# Side-chain swaps in a minibinder against a GST C-terminal domain

A largely helical surface that mixes charged, polar and aromatic side chains poses a double problem: a binder must cover the greasy patches while leaving polar groups with partners or water. The site on this target, a GST C-terminal domain-containing protein from Polyphaga, was such a surface.

Target sequence: MTINVIKCLSQIASYLKVNPGKITLESSTAPTRSFNSTVITGFTSIIFQFLKESNCDITGLTGAEIRQWLEYCAVYILNADSAQSVEQILKELNDLLSSKTYLVAFQPSIADVTLFYCLHNIMANLSYLDKEKYLNVSRWFDNMQQDVSVRQKNKAVDFSTNYLTCVAPARH

Starting 76-residue minibinder: EKFEIKELLNLKKLGVESQDDDFQRIKATITKDGKTYPVIMYQSKDGSEIAVRVKRDNGPFQFMPPVRKSEIDALQ

Computed backbone of the complex, before any changes:
């Protein structure tokens, strides 16, 4: 259940409407991006370079918190290779999202978009029961995929069989 | 266990692992109740802005709220 790092970075570049450049990944190391004579190494560093190139740079304390979330993606989510690792990630995210609409502050950020791409395969393969078990992750993921610019060419994951989610749809 | 901002007073930096234009990624430790915990710290290059994540047993890190260095120093 490991998501390809290069695929994730390409989706983020497409979301931000920036040229992904040439992204390479040597075995078990951080990715490297080459573009316009600039070489940047690191999943988080590459994403912040994309933000700069899209005129969407994020500074200050929010930028620090987003970096922590991107590192969490790079270290834990993209390297999850067992059902136990996936379960631990979903449990932690479900608890965190119980009181939050978005991961950082009170509006969507590149942290939400990045985790959406990193988690897409996991969420697409969840059983109906597991989608209910991790209800806060399911709510958050379904909310993110309603934005076509976020979802892009990914197939929408189905959460609609739950009468609870259909009775009082949230306004967005 | 939960970590609070006051534990950052005893943070011990081990080294800068990488950096971008605005922040350094710093490997560090903190000590709580006689135990030492691994920490990853993102600190702005002027030192004023800090986000810390503490490695917990059996799972993902605890994300501490981002803080200004001046807020930590005021706890001394």
């Amino acid at each position: 259940m490991t998501i390809n790092v290069i695929k994730c970075l390409s989706q983020i570049a497409s979301y931000l409407k920036v040229n992904p450049g040439k992204i390479t990944l040597e075995s078990s190391t951080a990715p490297t991006r080459s573009f316009n004579s600039t070489v940047i190494t690191g999943f988080t560093s590459i994403i912040f370079q994309f933000l700069k190139e899209s005129n969407c740079d994020i500074t200050g304390l929010t930028g620090a918190e987003i970096r922590q979330w991107l590192e969490y993606c790079a270290v834990y989510i993209l390297n999850a290779d067992s059902a136990q690792s996936v379960e631990q990630i979903l449990k932690e995210l479900n608890d965190l999202l119980s009181s939050k609409t978005y991961l950082v502050a009170f509006q969507p950020s590149i942290a939400d978009v990045t985790l959406f791409y990193c988690l897409h395969n996991i969420m697409a393969n969840l059983s109906y029961l597991d989608k209910e078990k991790y209800l806060n992750v399911s709510r958050w993921f379904d909310n993110m995929q309603q934005d076509v610019s976020v979802r892009q060419k990914n197939k929408a994951v189905d959460f609609s069989t739950n009468y609870l989610t259909c009775v009082a749809p949230a306004r967005h | 266990e939960k970590f609070e901002i006051k534990e950052l007073l005893n943070l011990k930096k081990l080294g800068v692992e990488s950096q971008d234009d605005d922040f350094q990624r710093i490997k560090a430790t903190i000590t709580k109740d006689g135990k030492t915990y691994p920490v990853i710290m993102y600190q702005s290059k002027d030192g004023s802005e800090i986000a810390v994540r503490v490695k917990r047993d059996n799972g993902p890190f605890q994300f501490m709220p981002p803080v200004r260095k001046s807020e930590i120093d005021a706890l001394q």

All structures were computed, and each outcome came from comparing predicted interfaces, with nothing measured. Residues below are the binder's unless assigned to the target.

## F to L at position 63

Introducing F to L at position 63 greatly raised predicted affinity over the start. From this strand position, both side chains lay against target Q68, W69 and Y72. The unchanged partners left the gain unexplained, though the smaller, more flexible leucine may have fitted them better. This design became the running best.

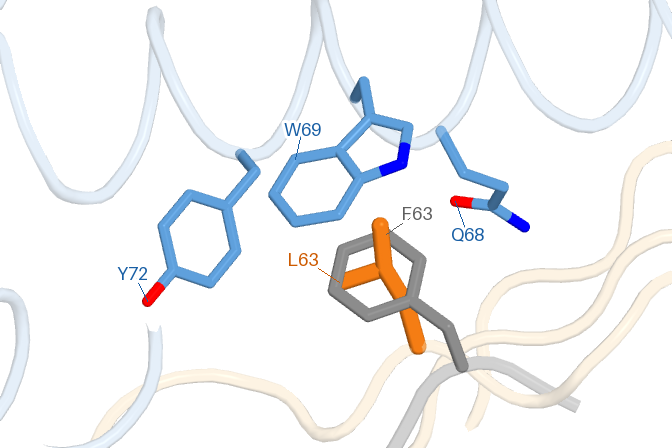
F to L at position 63 beside target Q68, W69 and Y72, with the old side chain gray, the new one orange and target residues blue. Here and below, any dashes link polar atoms that lie close in one sampled model; the description keeps to bonds found in a majority of the models.

## P to I at position 66

Relative to the running best, P to I at position 66 was predicted to bind far worse. The loop proline had rested on target L61 and E65, and the variant could not be placed reliably. Proline restricts the backbone and may have held this loop in shape.

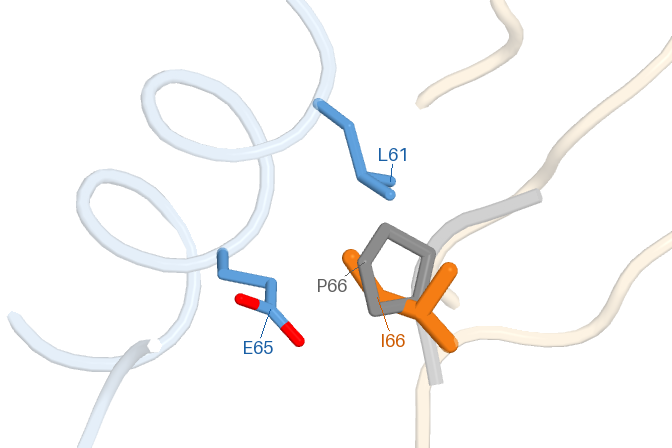
P to I at position 66, with target L61 and E65.

## R to D at position 68

The design with R to D at position 68, modelled with the target, seemed a much weaker binder. In its loop, R68 had leaned on target L61, whereas aspartate gave no dependable complex. Either the shorter reach or the reversed charge could have been responsible.

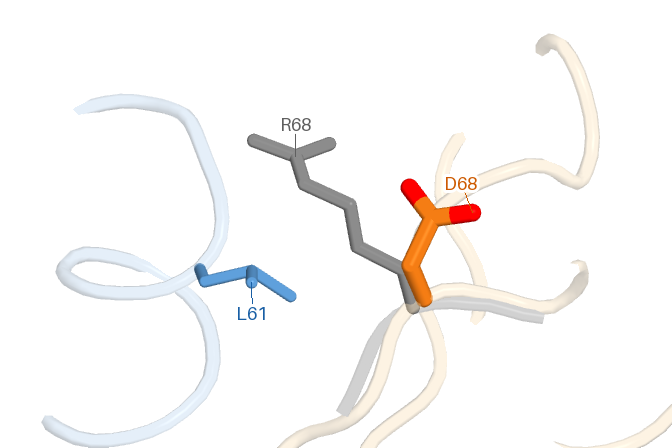
R to D at position 68, with target L61.

## F to Y at position 23 and Y to Q at position 42

F to Y at position 23 and Y to Q at position 42, placed in the running best, shifted predicted binding very unfavorably. Y23 kept target R67 but lost target G63 and A64. Q42 still touched target E71, without tyrosine's hydrogen bond to it or its packing on target R67 and Q68. Both strand positions covered less of the helix, so neither could be blamed alone.

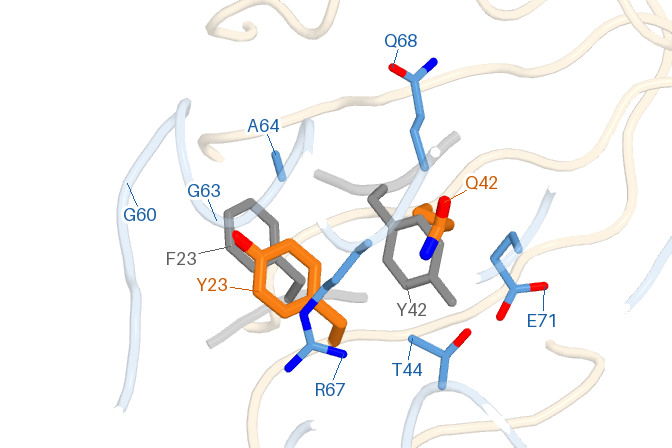
F to Y at position 23 and Y to Q at position 42, near target G63, A64, R67, Q68 and E71.

## F to I at position 61

Introducing F to I at position 61 sharply lowered predicted affinity. This strand residue traded target V75 for target Y72 and still met target Y76, but lost its backbone hydrogen bond there. A flat ring may have suited the patch better than a branched chain.

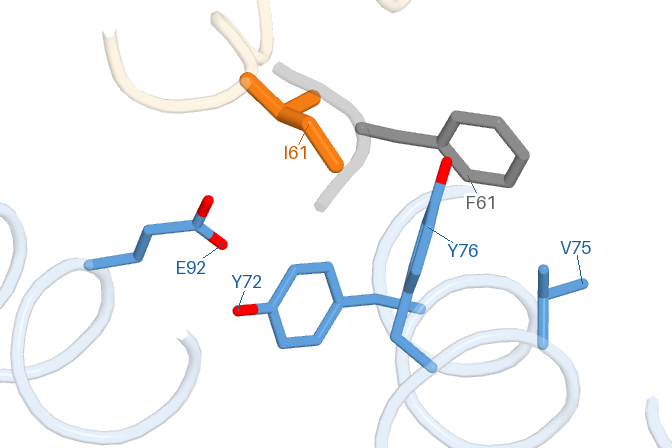
F to I at position 61, with target Y72, V75, Y76 and E92.

## D to A at position 21 and R to V at position 68

Against the running best, D to A at position 21 with R to V at position 68 was expected to bind far worse. Alanine could not keep D21's salt bridge to target K52, and valine shortened the side chain that had met target L61. No trustworthy arrangement emerged to separate the two loop swaps.

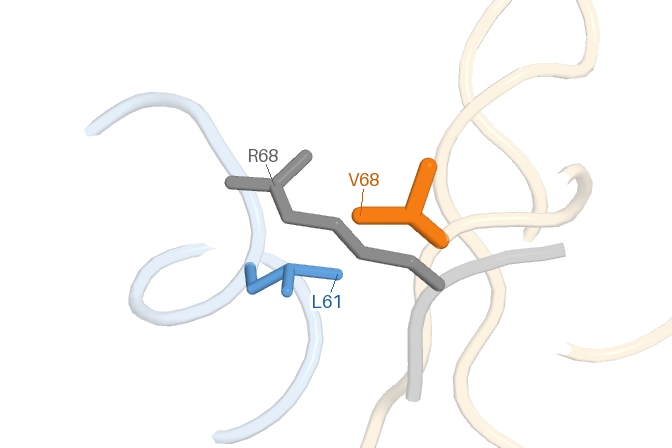
R to V at position 68, with target L61.

## K to W at position 55 and R to V at position 68

Modelled in complex, the design with K to W at position 55 and R to V at position 68 appeared much weaker. K55 had only grazed target Y76, while tryptophan lay against target V75 and Y76, and V68 still reached target L61. Backbone hydrogen bonds to target Q68 also rearranged. Added local packing evidently did not ensure a better interface.

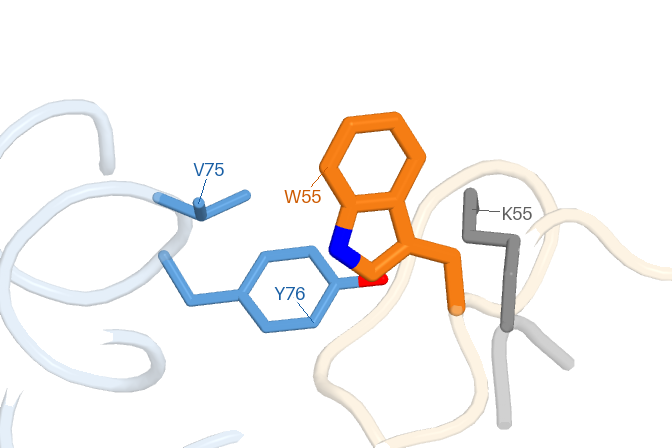
K to W at position 55, with target V75 and Y76.

## Y to W at position 42

Y to W at position 42 moved computed binding strongly in the unfavorable direction. Tryptophan kept target R67, Q68 and E71 as neighbors and added target T44, but lost the hydrogen bond to target E71. R53 also let go of target Q68. As with glutamine here, the result suggested that tyrosine's pairing of ring and hydroxyl mattered.

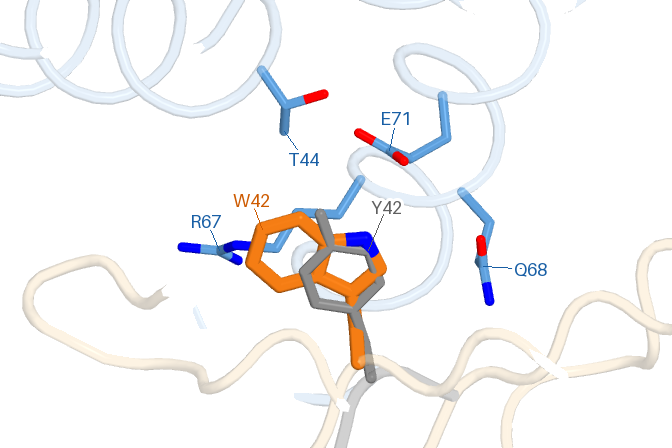
Y to W at position 42, with target T44, R67, Q68 and E71.

## F to V at position 23 and A to Q at position 51

Introducing F to V at position 23 and A to Q at position 51 greatly reduced predicted affinity. Valine made no lasting contact where the ring had covered target G63, A64 and R67. Strand residue 51 left target A64 for target E65 and Q68, and the salt bridges from D21 and D22 disappeared. Either swap could have unsettled the fit.

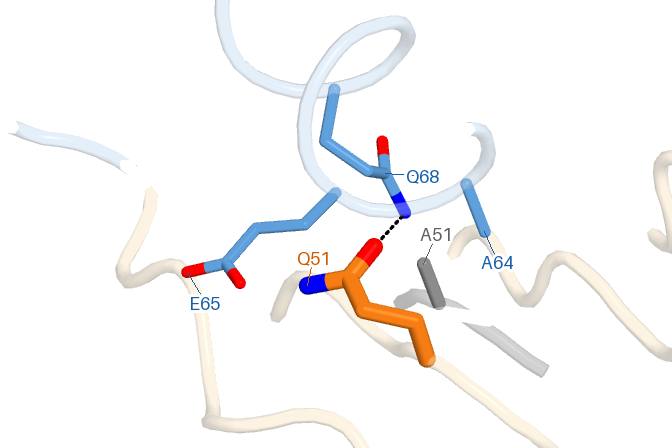
A to Q at position 51, with target A64, E65 and Q68.

## A to R at position 51 and L to F at position 63

Compared with the running best, A to R at position 51 with L to F at position 63 was predicted to bind far worse. Its placement was uncertain. Restoring phenylalanine undid the earlier favorable swap, and arginine may also have crowded the spot where alanine had met target A64.

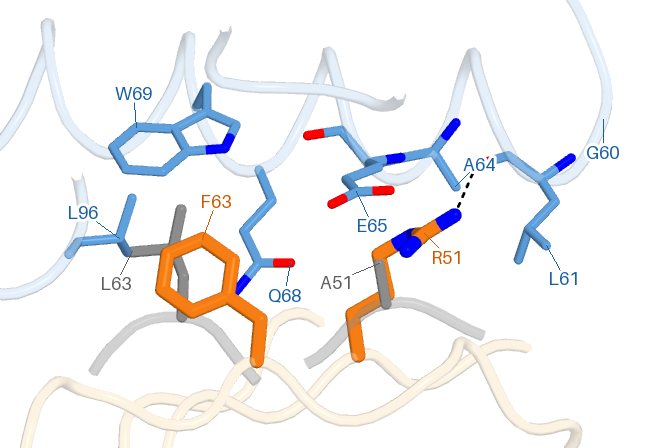
A to R at position 51 and L to F at position 63, near target L61, A64, E65, Q68 and W69.

## D to L at position 21 and R to Y at position 25

The modelled design with D to L at position 21 and R to Y at position 25 seemed a far weaker binder, and it found no convincing position. The swaps removed the charges that had paired with target K52 and E71, respectively. Those salt bridges may have helped orient the binder, though neither was tested alone.

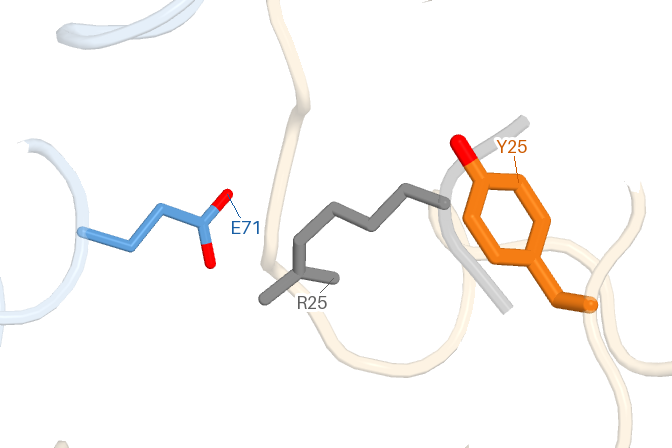
R to Y at position 25 beside target E71, with the variant laid onto the earlier design's pose.

## P to V at position 66

P to V at position 66, placed in the running best, shifted predicted binding very unfavorably. Proline's contacts with target L61 and E65 again gave way to an uncertain complex. Valine and isoleucine are both hydrophobic, so greasiness alone apparently could not replace the ring.

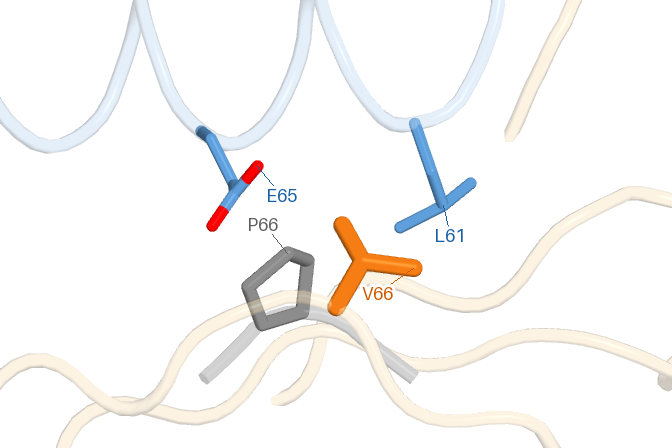
P to V at position 66, with target L61 and E65.

## V to T at position 52

Introducing V to T at position 52 raised predicted affinity. Threonine resembles valine in shape but has a hydroxyl in place of one methyl. Both only brushed target Q68 from their strand, so the contacts did not explain the gain. T52 joined L63 in the running best.

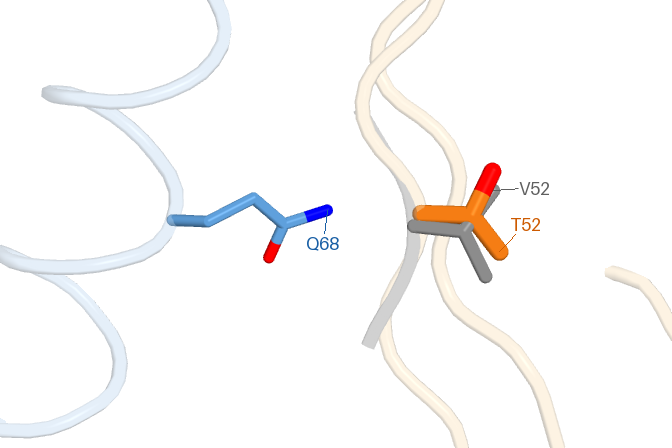
V to T at position 52, with target Q68.

## F to Y at position 61

Relative to the running best, F to Y at position 61 was expected to bind far worse. Phenylalanine had spanned target Y72, V75 and Y76, with a backbone hydrogen bond to the last. Tyrosine kept only target V75, suggesting that this patch accommodated an extra hydroxyl poorly.

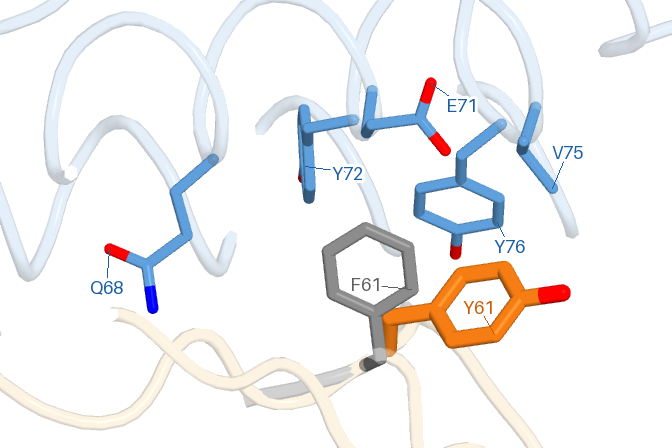
F to Y at position 61, near target Y72, V75 and Y76.

## R to L at position 53 and P to S at position 60

The design with R to L at position 53 and P to S at position 60, modelled in complex, seemed a stronger binder. Leucine gave up arginine's hydrogen bond to target Q68 and salt bridge to target E71, but packed against both and added target Y72. Serine lost most of proline's packing, kept target Y76 and hydrogen-bonded to target Q88. Nearby, I40 gained target E71 and V75.

The new contacts may have outweighed the lost ones, although neither strand swap could be credited separately. Both were carried into the running best.

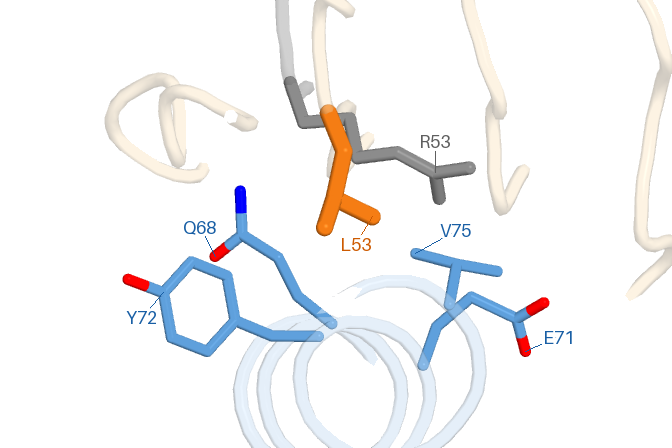
R to L at position 53, with target Q68, E71, Y72 and V75.

## F to I at position 23 and E to I at position 49

F to I at position 23 and E to I at position 49 together moved computed binding far in the unfavorable direction. I23 touched target G60 instead of target G63, A64 and R67, while I49 lost glutamate's hold on target G60 and L61. Salt bridges from D20 and D21 also vanished, suggesting that this side of the binder had shifted.

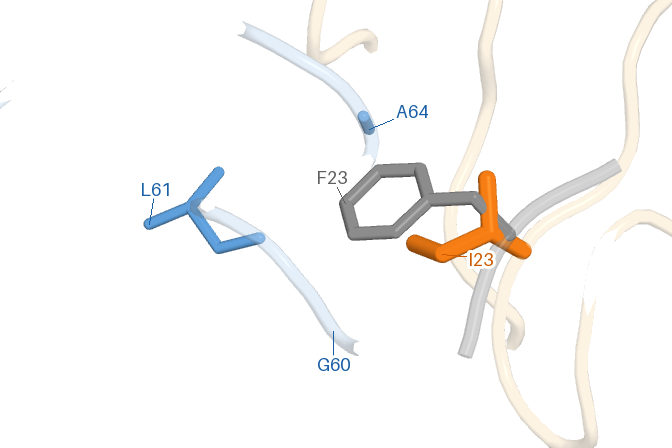
F to I at position 23 near target G60, L61 and A64, with the old binder laid onto the new pose.

## F to W at position 23

Introducing F to W at position 23 lowered predicted affinity. Tryptophan retained target A64 and R67 but lost target G63, and P66 slid off target L61. The larger ring perhaps sat less closely against the helix. The running best stayed as it was.

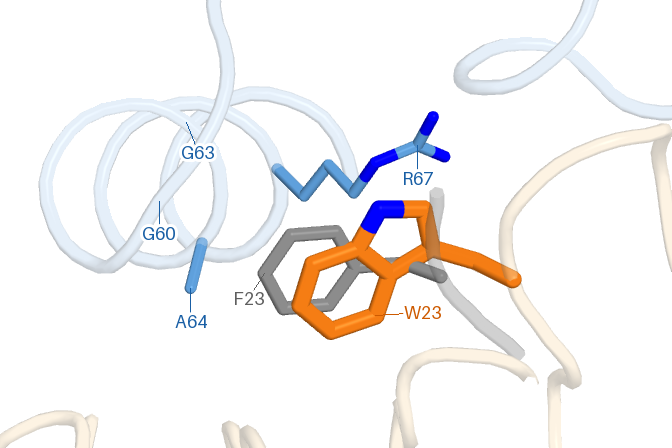
F to W at position 23, with target G60, G63, A64 and R67.

## What the predictions favored

The best design overall carried V to T at position 52, R to L at position 53, P to S at position 60 and F to L at position 63. It was predicted to bind far better than the start, with a confidently modelled interface.

Final sequence: EKFEIKELLNLKKLGVESQDDDFQRIKATITKDGKTYPVIMYQSKDGSEIATLVKRDNGSFQLMPPVRKSEIDALQ

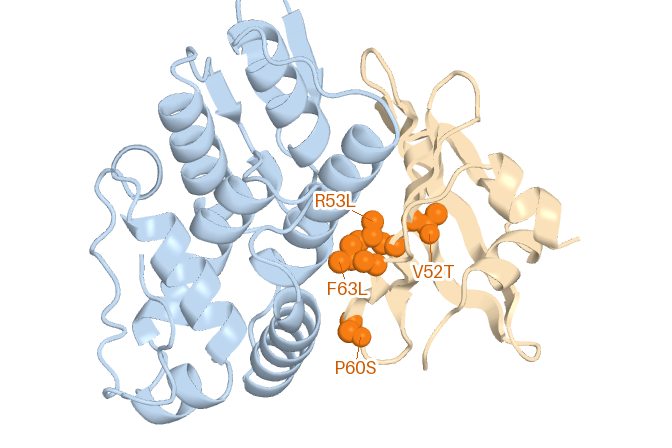
The final complex, with the target pale blue, the binder pale orange and side chains that differ from the start as orange spheres.

The predictions favored closely fitted nonpolar side chains along the target's helix: F23 over target G63, A64 and R67, F61 on target Y72, V75 and Y76, and L63 against target Q68, W69 and Y72. They also favored tyrosine at 42 for its hydrogen bond to target E71, proline at 66, threonine at 52, and L53 paired with the small, polar S60.

Less directly, designs with two swaps supported keeping A51 small, retaining E49, and leaving D21 and R25 charged opposite target K52 and E71. The predictions argued against larger rings at 23, 42 and 61, isoleucine at 61, isoleucine or valine at 66, and aspartate at 68. On this surface, shape appeared to count for more than added bulk.